# Side-chain replacements in a minibinder against RsbU

The target was Sigma-B regulation protein RsbU, a phosphoserine phosphatase from Cohnella.

Target sequence: MSAPVTNDGYGGVSTVGRLLLMQDDLIQEADEAFCRLFGFTPHALTGIRFESILTRASQILYQLHFSPSLRLNGKVEEGRFTLKSGRAETVKIVVAAIAIQEGNEACYELLICQDR

Starting binder sequence: SHRQIAETLAEQKKLYQRIARYMDQVDHHQRRQKASGSGRVVAELQAKVDALERKIEATKNEYLAGDKRLAVLRAALQ

Predicted complex (target, then binder):
Amino acid sequence: MSAPVTNDGYGGVSTVGRLLLMQDDLIQEADEAFCRLFGFTPHALTGIRFESILTRASQILYQLHFSPSLRLNGKVEEGRFTLKSGRAETVKIVVAAIAIQEGNEACYELLICQDR
Amino acid sequence: SHRQIAETLAEQKKLYQRIARYMDQVDHHQRRQKASGSGRVVAELQAKVDALERKIEATKNEYLAGDKRLAVLRAALQ
């Protein structure tokens, strides 16, 4: 059982969800906070591309800048997107990402919170 | 030159923000389409979506042209 993803100090409740993506952007893992915050079951997310849970607008913006920057620099501090939640609602989100090594494979760790 | 690079990056930021605003408008019109029972209103909203999508494509192409210009300018500095 892992520790909570990140507590930013604003009240002690995790408001940050974590996704682990393969290099082809397939979701390998979604933590409990992400699923709870955005209304998914982990089963529904594993094996689909991250961009498929974004609005079409956000898919374009993700592909235009965020994804190439992550691949090139190994890190993106902030991207703003609109998520299609598991409750059939659109939710504005803020995403930060970093390339990490998970065993012998390079992956992307995404930290995602709701954009007020 | 460094000034030309900075100018290109600043323009790309404006283009990115413009795409984001157009896409928000597309989402707004599409939500209204799904809520409407009028075929005429649905067709009017589709025309607005189509026009926005053309603007998005053009703005995306301008952004990508900026990428090519940056590559040339950066190579010229080395």

All structures and binding effects described here were computed from modelled interfaces rather than measured.

## Round 1: Gly66Leu

Gly66, in the binder's second helix, had no assignable contacts because the starting design could not be placed reliably on the target. Introduced into the binder, Gly66Leu gave a predicted affinity that was essentially conserved. Leucine suits a helix better than glycine does, but the placement remained uncertain and the replacement was dropped.

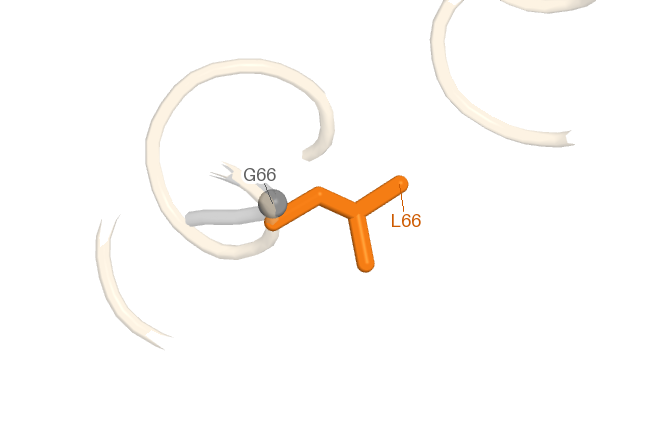
Gly66Leu is shown with no target residue near enough to draw; close-ups colour old side chains gray, new ones orange and target residues blue. Only one of the repeated predictions is pictured each time, with dashes for its possible hydrogen bonds; some don't hold up in repeat predictions, and the text doesn't count them.

## Round 2: Ala20Gly + Arg31Glu + Leu64Lys

The binder's Ala20 and Arg31 lay in the first helix and Leu64 in the second, all without known partners. According to the structural model, Ala20Gly + Arg31Glu + Leu64Lys left binding about the same. No dependable pose emerged, so the round said little about tolerance at these positions, and nothing was kept.

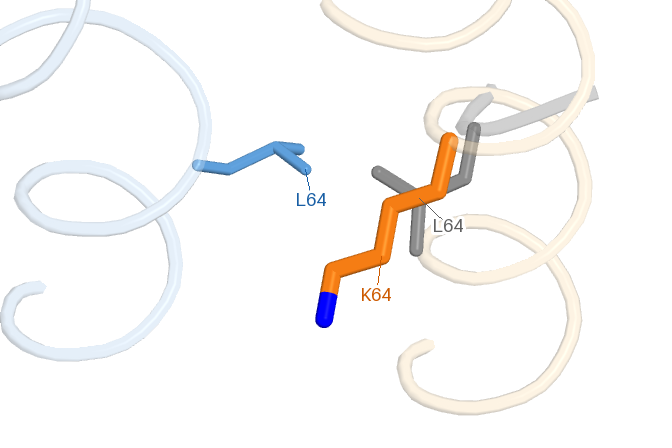
The binder's Leu64Lys is shown with the target's Leu64.

## Round 3: Tyr16Phe + Asp27Gln + Arg31Lys

These replacements removed a hydroxyl, neutralized an acid and exchanged one base for another, all at first-helix positions with undefined contacts. Computed against the running best, the combination was negative for binding. With the variant also lacking a reliable pose, no contact explained the loss, and the starting design remained in place.

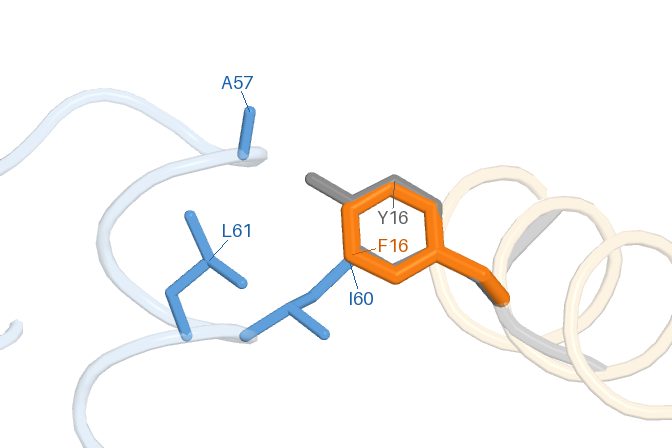
Tyr16Phe is shown with the target's Ala57, Ile60 and Leu61.

## Round 4: Glu53Arg

This replacement reversed the charge of the binder's Glu53, a second-helix residue with no established partner. Glu53Arg weakened predicted binding to the target and was discarded. The arginine could not be located against the target either, leaving the cause open.

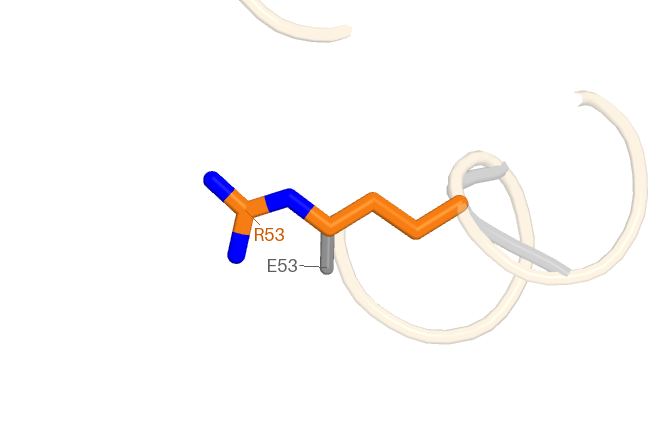
Glu53Arg is shown with no target residue close enough to draw.

## Round 5: Met23Phe

Met23 was a flexible, nonpolar residue in the binder's first helix, again without defined contacts. Introduced into the binder, Met23Phe gave a greatly improved predicted affinity and became the running best.

The complex now had a credible pose, with Phe23 resting on Ala57 and Ile60 in a target helix. The ring probably helped by covering this nonpolar surface, although the result did not establish that a ring was required.

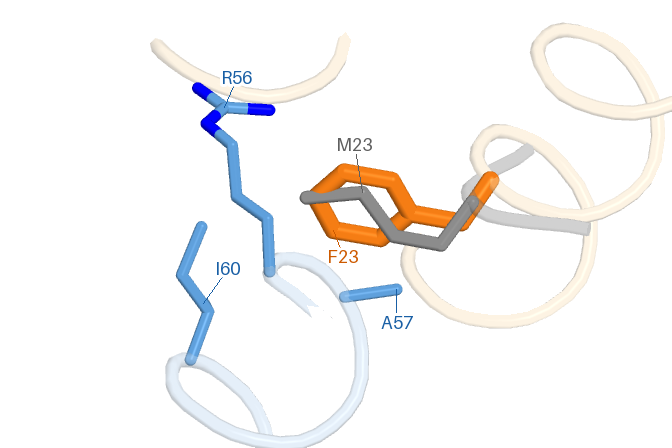
Met23Phe is shown with the target's Arg56, Ala57 and Ile60.

## Round 6: Leu64Arg

In the running best, the binder's Leu64 packed against the target's own Leu64. According to the structural model, Leu64Arg sharply decreased binding, and it was rejected.

The well-defined pose disappeared. A charged group was presumably costly to accommodate against an aliphatic partner. Lysine here had made no evident difference in round 2, but that background had no settled interface to disrupt.

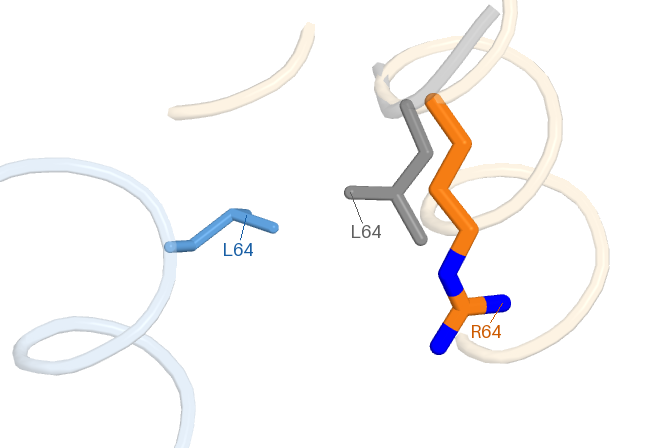
The binder's Leu64Arg is shown in a superposition with the target's Leu64.

## Round 7: Tyr16Arg + Tyr63His + Ala71Glu

The binder's Tyr16 lay against the target's Leu61 and His65. Tyr63 packed on the target's Leu64 and hydrogen-bonded to that residue's backbone and to His65, while Ala71 had no persistent contact. Computed against the running best, the combination was positive for binding, and all three replacements were carried forward.

Arg16 preserved the packing on Leu61 and His65 and added a hydrogen bond to His65, as befits a side chain with a hydrocarbon stem and a polar tip. His63 kept only the packing on Leu64, and Glu71 found no steady partner. Elsewhere, the binder's Lys60 reached the target's Ile60, while the contact between the two Leu64 residues lapsed. The gain could not be assigned to any single replacement.

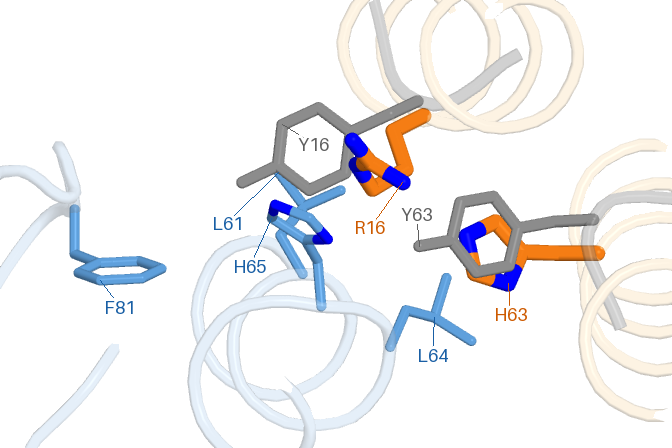
Tyr16Arg and Tyr63His are shown with the target's Leu61, Leu64, His65 and Phe81.

## Round 8: Val72Ala

Val72, late in the binder's second helix, made no lasting contact with the target. Val72Ala left predicted binding virtually unchanged and was not retained. Alanine likewise stayed off the interface, which probably explained why the lost methyl groups mattered so little.

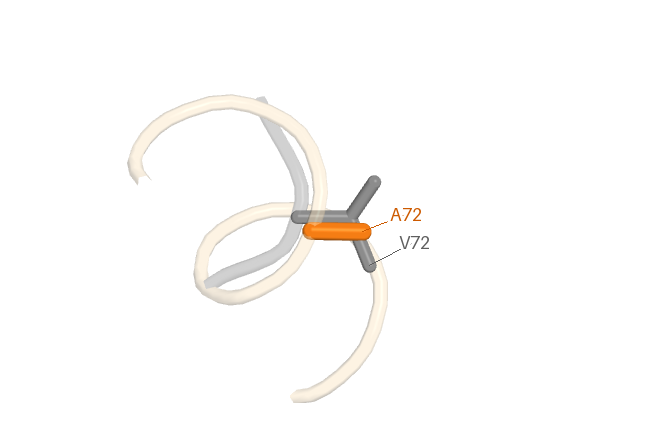
Val72Ala is shown with no target residue within drawing range.

## Round 9: Ala20Tyr + Glu53Phe + His63Met

The binder's Ala20 grazed the target's Leu61, Glu53 formed a salt bridge with Arg56, and His63 leaned on Leu64. Introduced together, Ala20Tyr + Glu53Phe + His63Met gave a severely compromised predicted affinity, and the running best stood.

The variant could no longer be positioned with confidence. Phenylalanine could not supply the charge that paired with Arg56, and tyrosine may have crowded Leu61, but the three effects were not separable.

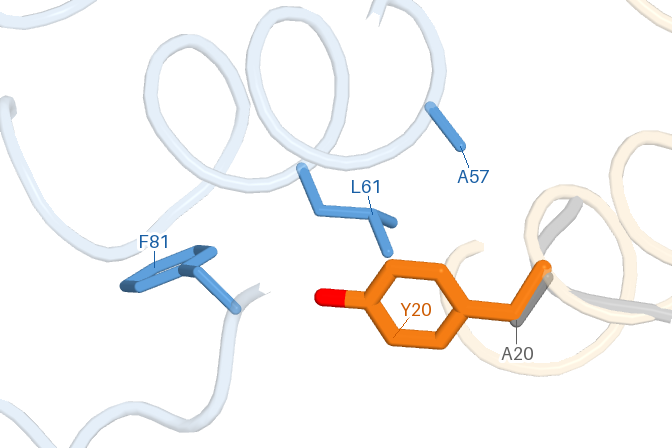
Ala20Tyr is shown in a superposition with the target's Ala57, Leu61 and Phe81.

## Round 10: Glu44Lys

Glu44, in the binder's second helix, had no regular partner on the target. According to the structural model, Glu44Lys decreased binding, so glutamate stayed. Lysine made no steady contact either. The contacts therefore offered no explanation, though an effect on the binder's helix or on longer-range electrostatics was possible.

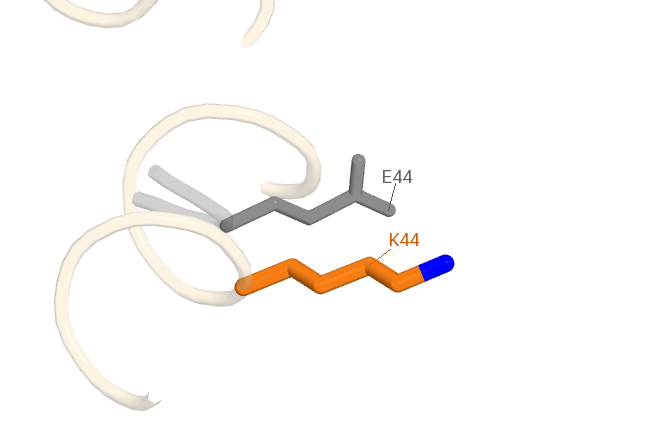
Glu44Lys is shown with no target residue near enough to include.

## Round 11: Arg16Trp + Ala20Lys + His63Asp

The binder's Arg16 packed on the target's Leu61 and His65 and hydrogen-bonded to the latter. Ala20 lightly brushed Leu61, and His63 rested on Leu64. Computed against the running best, the combination was strongly negative for binding and was set aside.

No trustworthy pose remained. Tryptophan might have been too broad for the arginine's place, and the other replacements put charges beside target leucines. Any of these could have contributed.

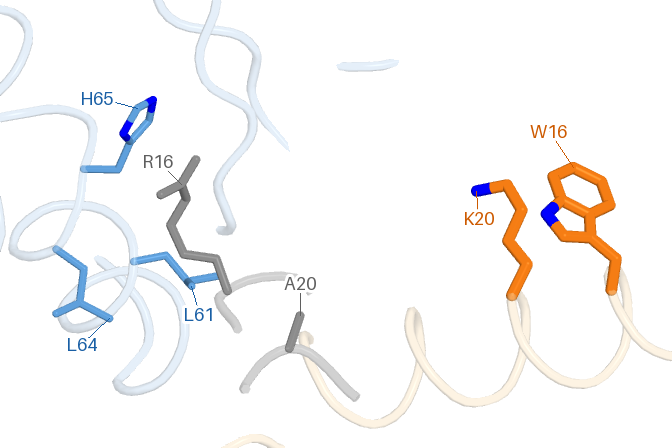
Arg16Trp and Ala20Lys are shown in a superposition with the target's Leu61, Leu64 and His65.

## Round 12: Phe23Gly

The binder's Phe23 now covered the target's Arg56, Ala57 and Ile60, and glycine removed that side chain entirely. Phe23Gly greatly strengthened predicted binding and became the running best.

Gly23 made only glancing contact with Ala57, but the binder shifted. Its Asp24 formed a salt bridge with Lys92 on a target strand, Glu57 formed another with Arg56, and Lys60 gained packing on the target's Leu64. Arg16 lost its hydrogen bond to His65.

Removing the ring apparently permitted a register with better charge pairing. Since phenylalanine had earlier outperformed methionine, size alone did not explain this position. The ring and the glycine seemed to support different arrangements, with the glycine tested only alongside the round 7 replacements.

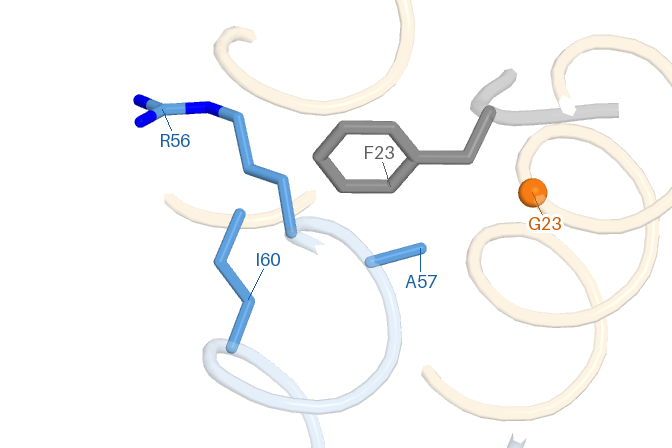
Phe23Gly is shown with the target's Arg56, Ala57 and Ile60.

## Round 13: Arg16Tyr + Gly23Met + His63Tyr

The binder's Arg16 contacted the target's Leu61 and His65, Gly23 skimmed Ala57, and His63 packed on Leu64. Introduced into the binder, these three returns to the starting residues gave a much poorer predicted affinity and were rejected.

The pose became indeterminate again. Only Glu71 distinguished this variant from the starting design, so that replacement was evidently insufficient by itself to establish the interface.

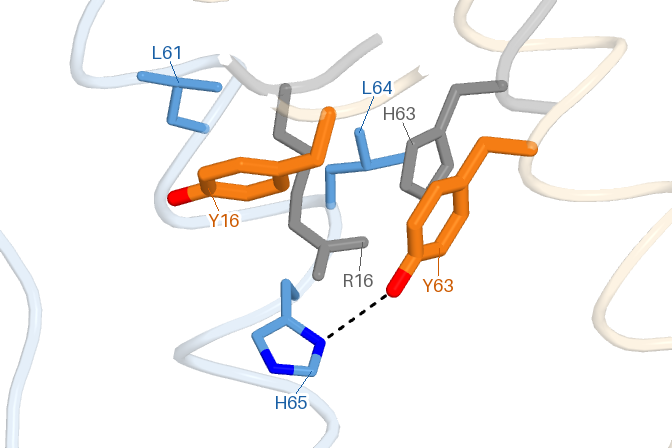
Arg16Tyr and His63Tyr are shown with the target's Leu61, Leu64 and His65.

## Round 14: Ile19Met

Ile19, in the binder's first helix, packed against the target's Leu61. According to the structural model, Ile19Met decreased binding, and isoleucine was retained.

Met19 lay on the target's Ile60 and Leu64 instead, and the pose moved. The binder's Arg16 left Leu61 for Leu64, Ala20 met Leu61, and Val26 reached Arg56. The salt bridges made by Asp24 and Glu57 were lost. The unbranched chain probably held the register less well, and the new packing did not appear to compensate.

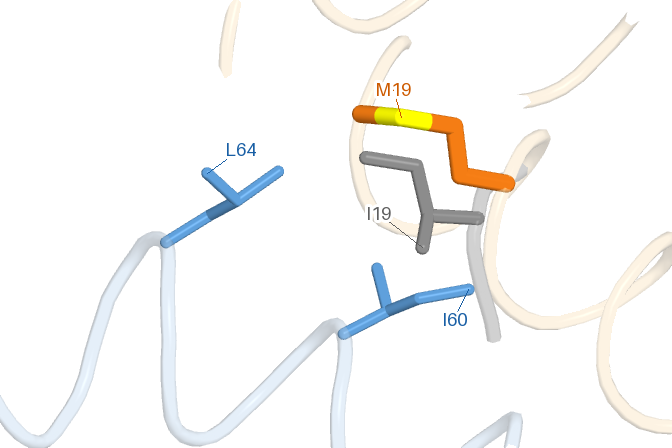
Ile19Met is shown in a superposition with the target's Ile60 and Leu64.

## Round 15: Arg16Gln

The binder's Arg16 lay across the target's Leu61 and His65, and glutamine offered a shorter, neutral side chain. Computed against the running best, Arg16Gln was strongly negative for binding and was dropped.

Gln16 hydrogen-bonded to His65 but lost the packing. The binder slid, taking Ile19 from Leu61 to Ile60, Val26 onto Arg56 and Asp27 onto the target's loop residue Thr55. The Asp24 and Glu57 salt bridges broke. Arginine's reach and packing surface thus seemed more valuable than a hydrogen bond alone, though its charge may also have mattered.

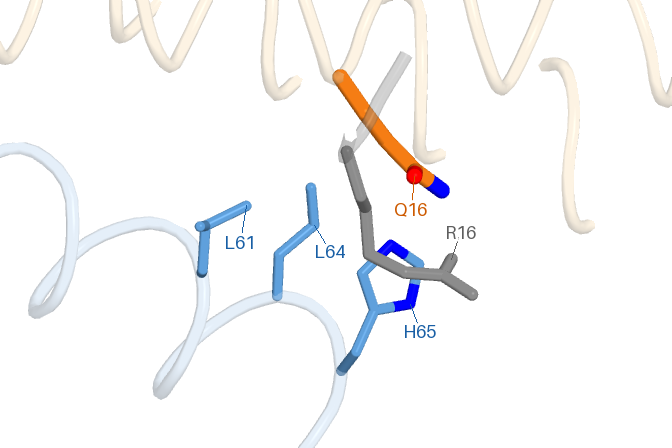
Arg16Gln is shown with the target's Leu61, Leu64 and His65.

## Round 16: Ile19Leu

The binder's Ile19, seated on the target's Leu61, was exchanged for its isomer. Ile19Leu greatly weakened predicted binding and was not kept.

Leu19 settled on Ile60 in a displaced pose. The binder's Val26 met Arg56, and Asp27 touched Thr55 and hydrogen-bonded to the Arg56 backbone. Arg16 left His65, and the Asp24 and Glu57 salt bridges again disappeared. Together with the methionine result, this suggested that isoleucine's branching close to the backbone mattered beyond its hydrophobicity.

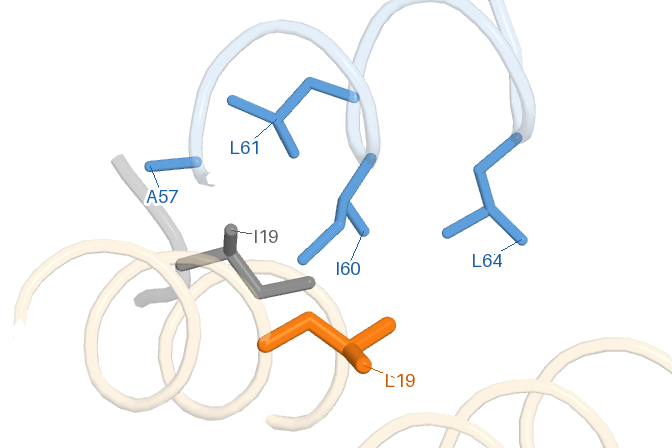
Ile19Leu is shown in a superposition with the target's Ala57, Ile60, Leu61 and Leu64.

## The resulting design

The best design came from round 12 and differed from the start by Tyr16Arg + Met23Gly + Tyr63His + Ala71Glu. Its predicted binding was far better, and its interface was modelled with confidence.

Final binder sequence: SHRQIAETLAEQKKLRQRIARYGDQVDHHQRRQKASGSGRVVAELQAKVDALERKIEATKNEHLAGDKRLEVLRAALQ

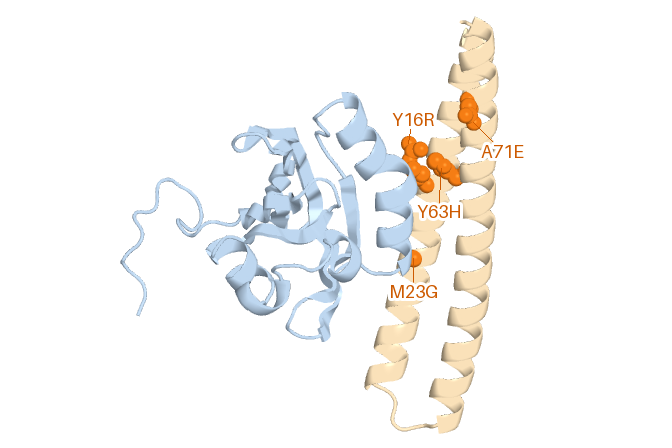
The final complex is shown with the target pale blue, the binder pale orange and the side chains that differ from the start as orange spheres.

## What the predictions favored

The predictions favored covering the target's helical patch of Ile60, Leu61, Leu64 and His65 with both binder helices. From the first helix, Arg16 supplied a long side chain across Leu61 and His65, and Ile19 a β-branched one against Leu61. From the second, Lys60 packed on Ile60 and Leu64, while His63 and the binder's nonpolar Leu64 also met the target's Leu64.

Polar partners completed the modelled interface: the binder's acidic Glu53 and Glu57 for Arg56, Asp24 for Lys92, and Arg31 hydrogen-bonding to Thr90. These were not individually tested in the final pose. Glycine at binder position 23 appeared to make room for this arrangement.

The predictions disfavored glutamine at binder position 16, methionine or leucine at 19, arginine at 64, and charge reversal at 44 or 53. Larger residues at 20 were suspect, although tried only in combinations. Above all, the predictions favored preserving the register that paired Asp24 with Lys92 and Glu57 with Arg56, since every variant that traded those bridges for other contacts was expected to bind less well.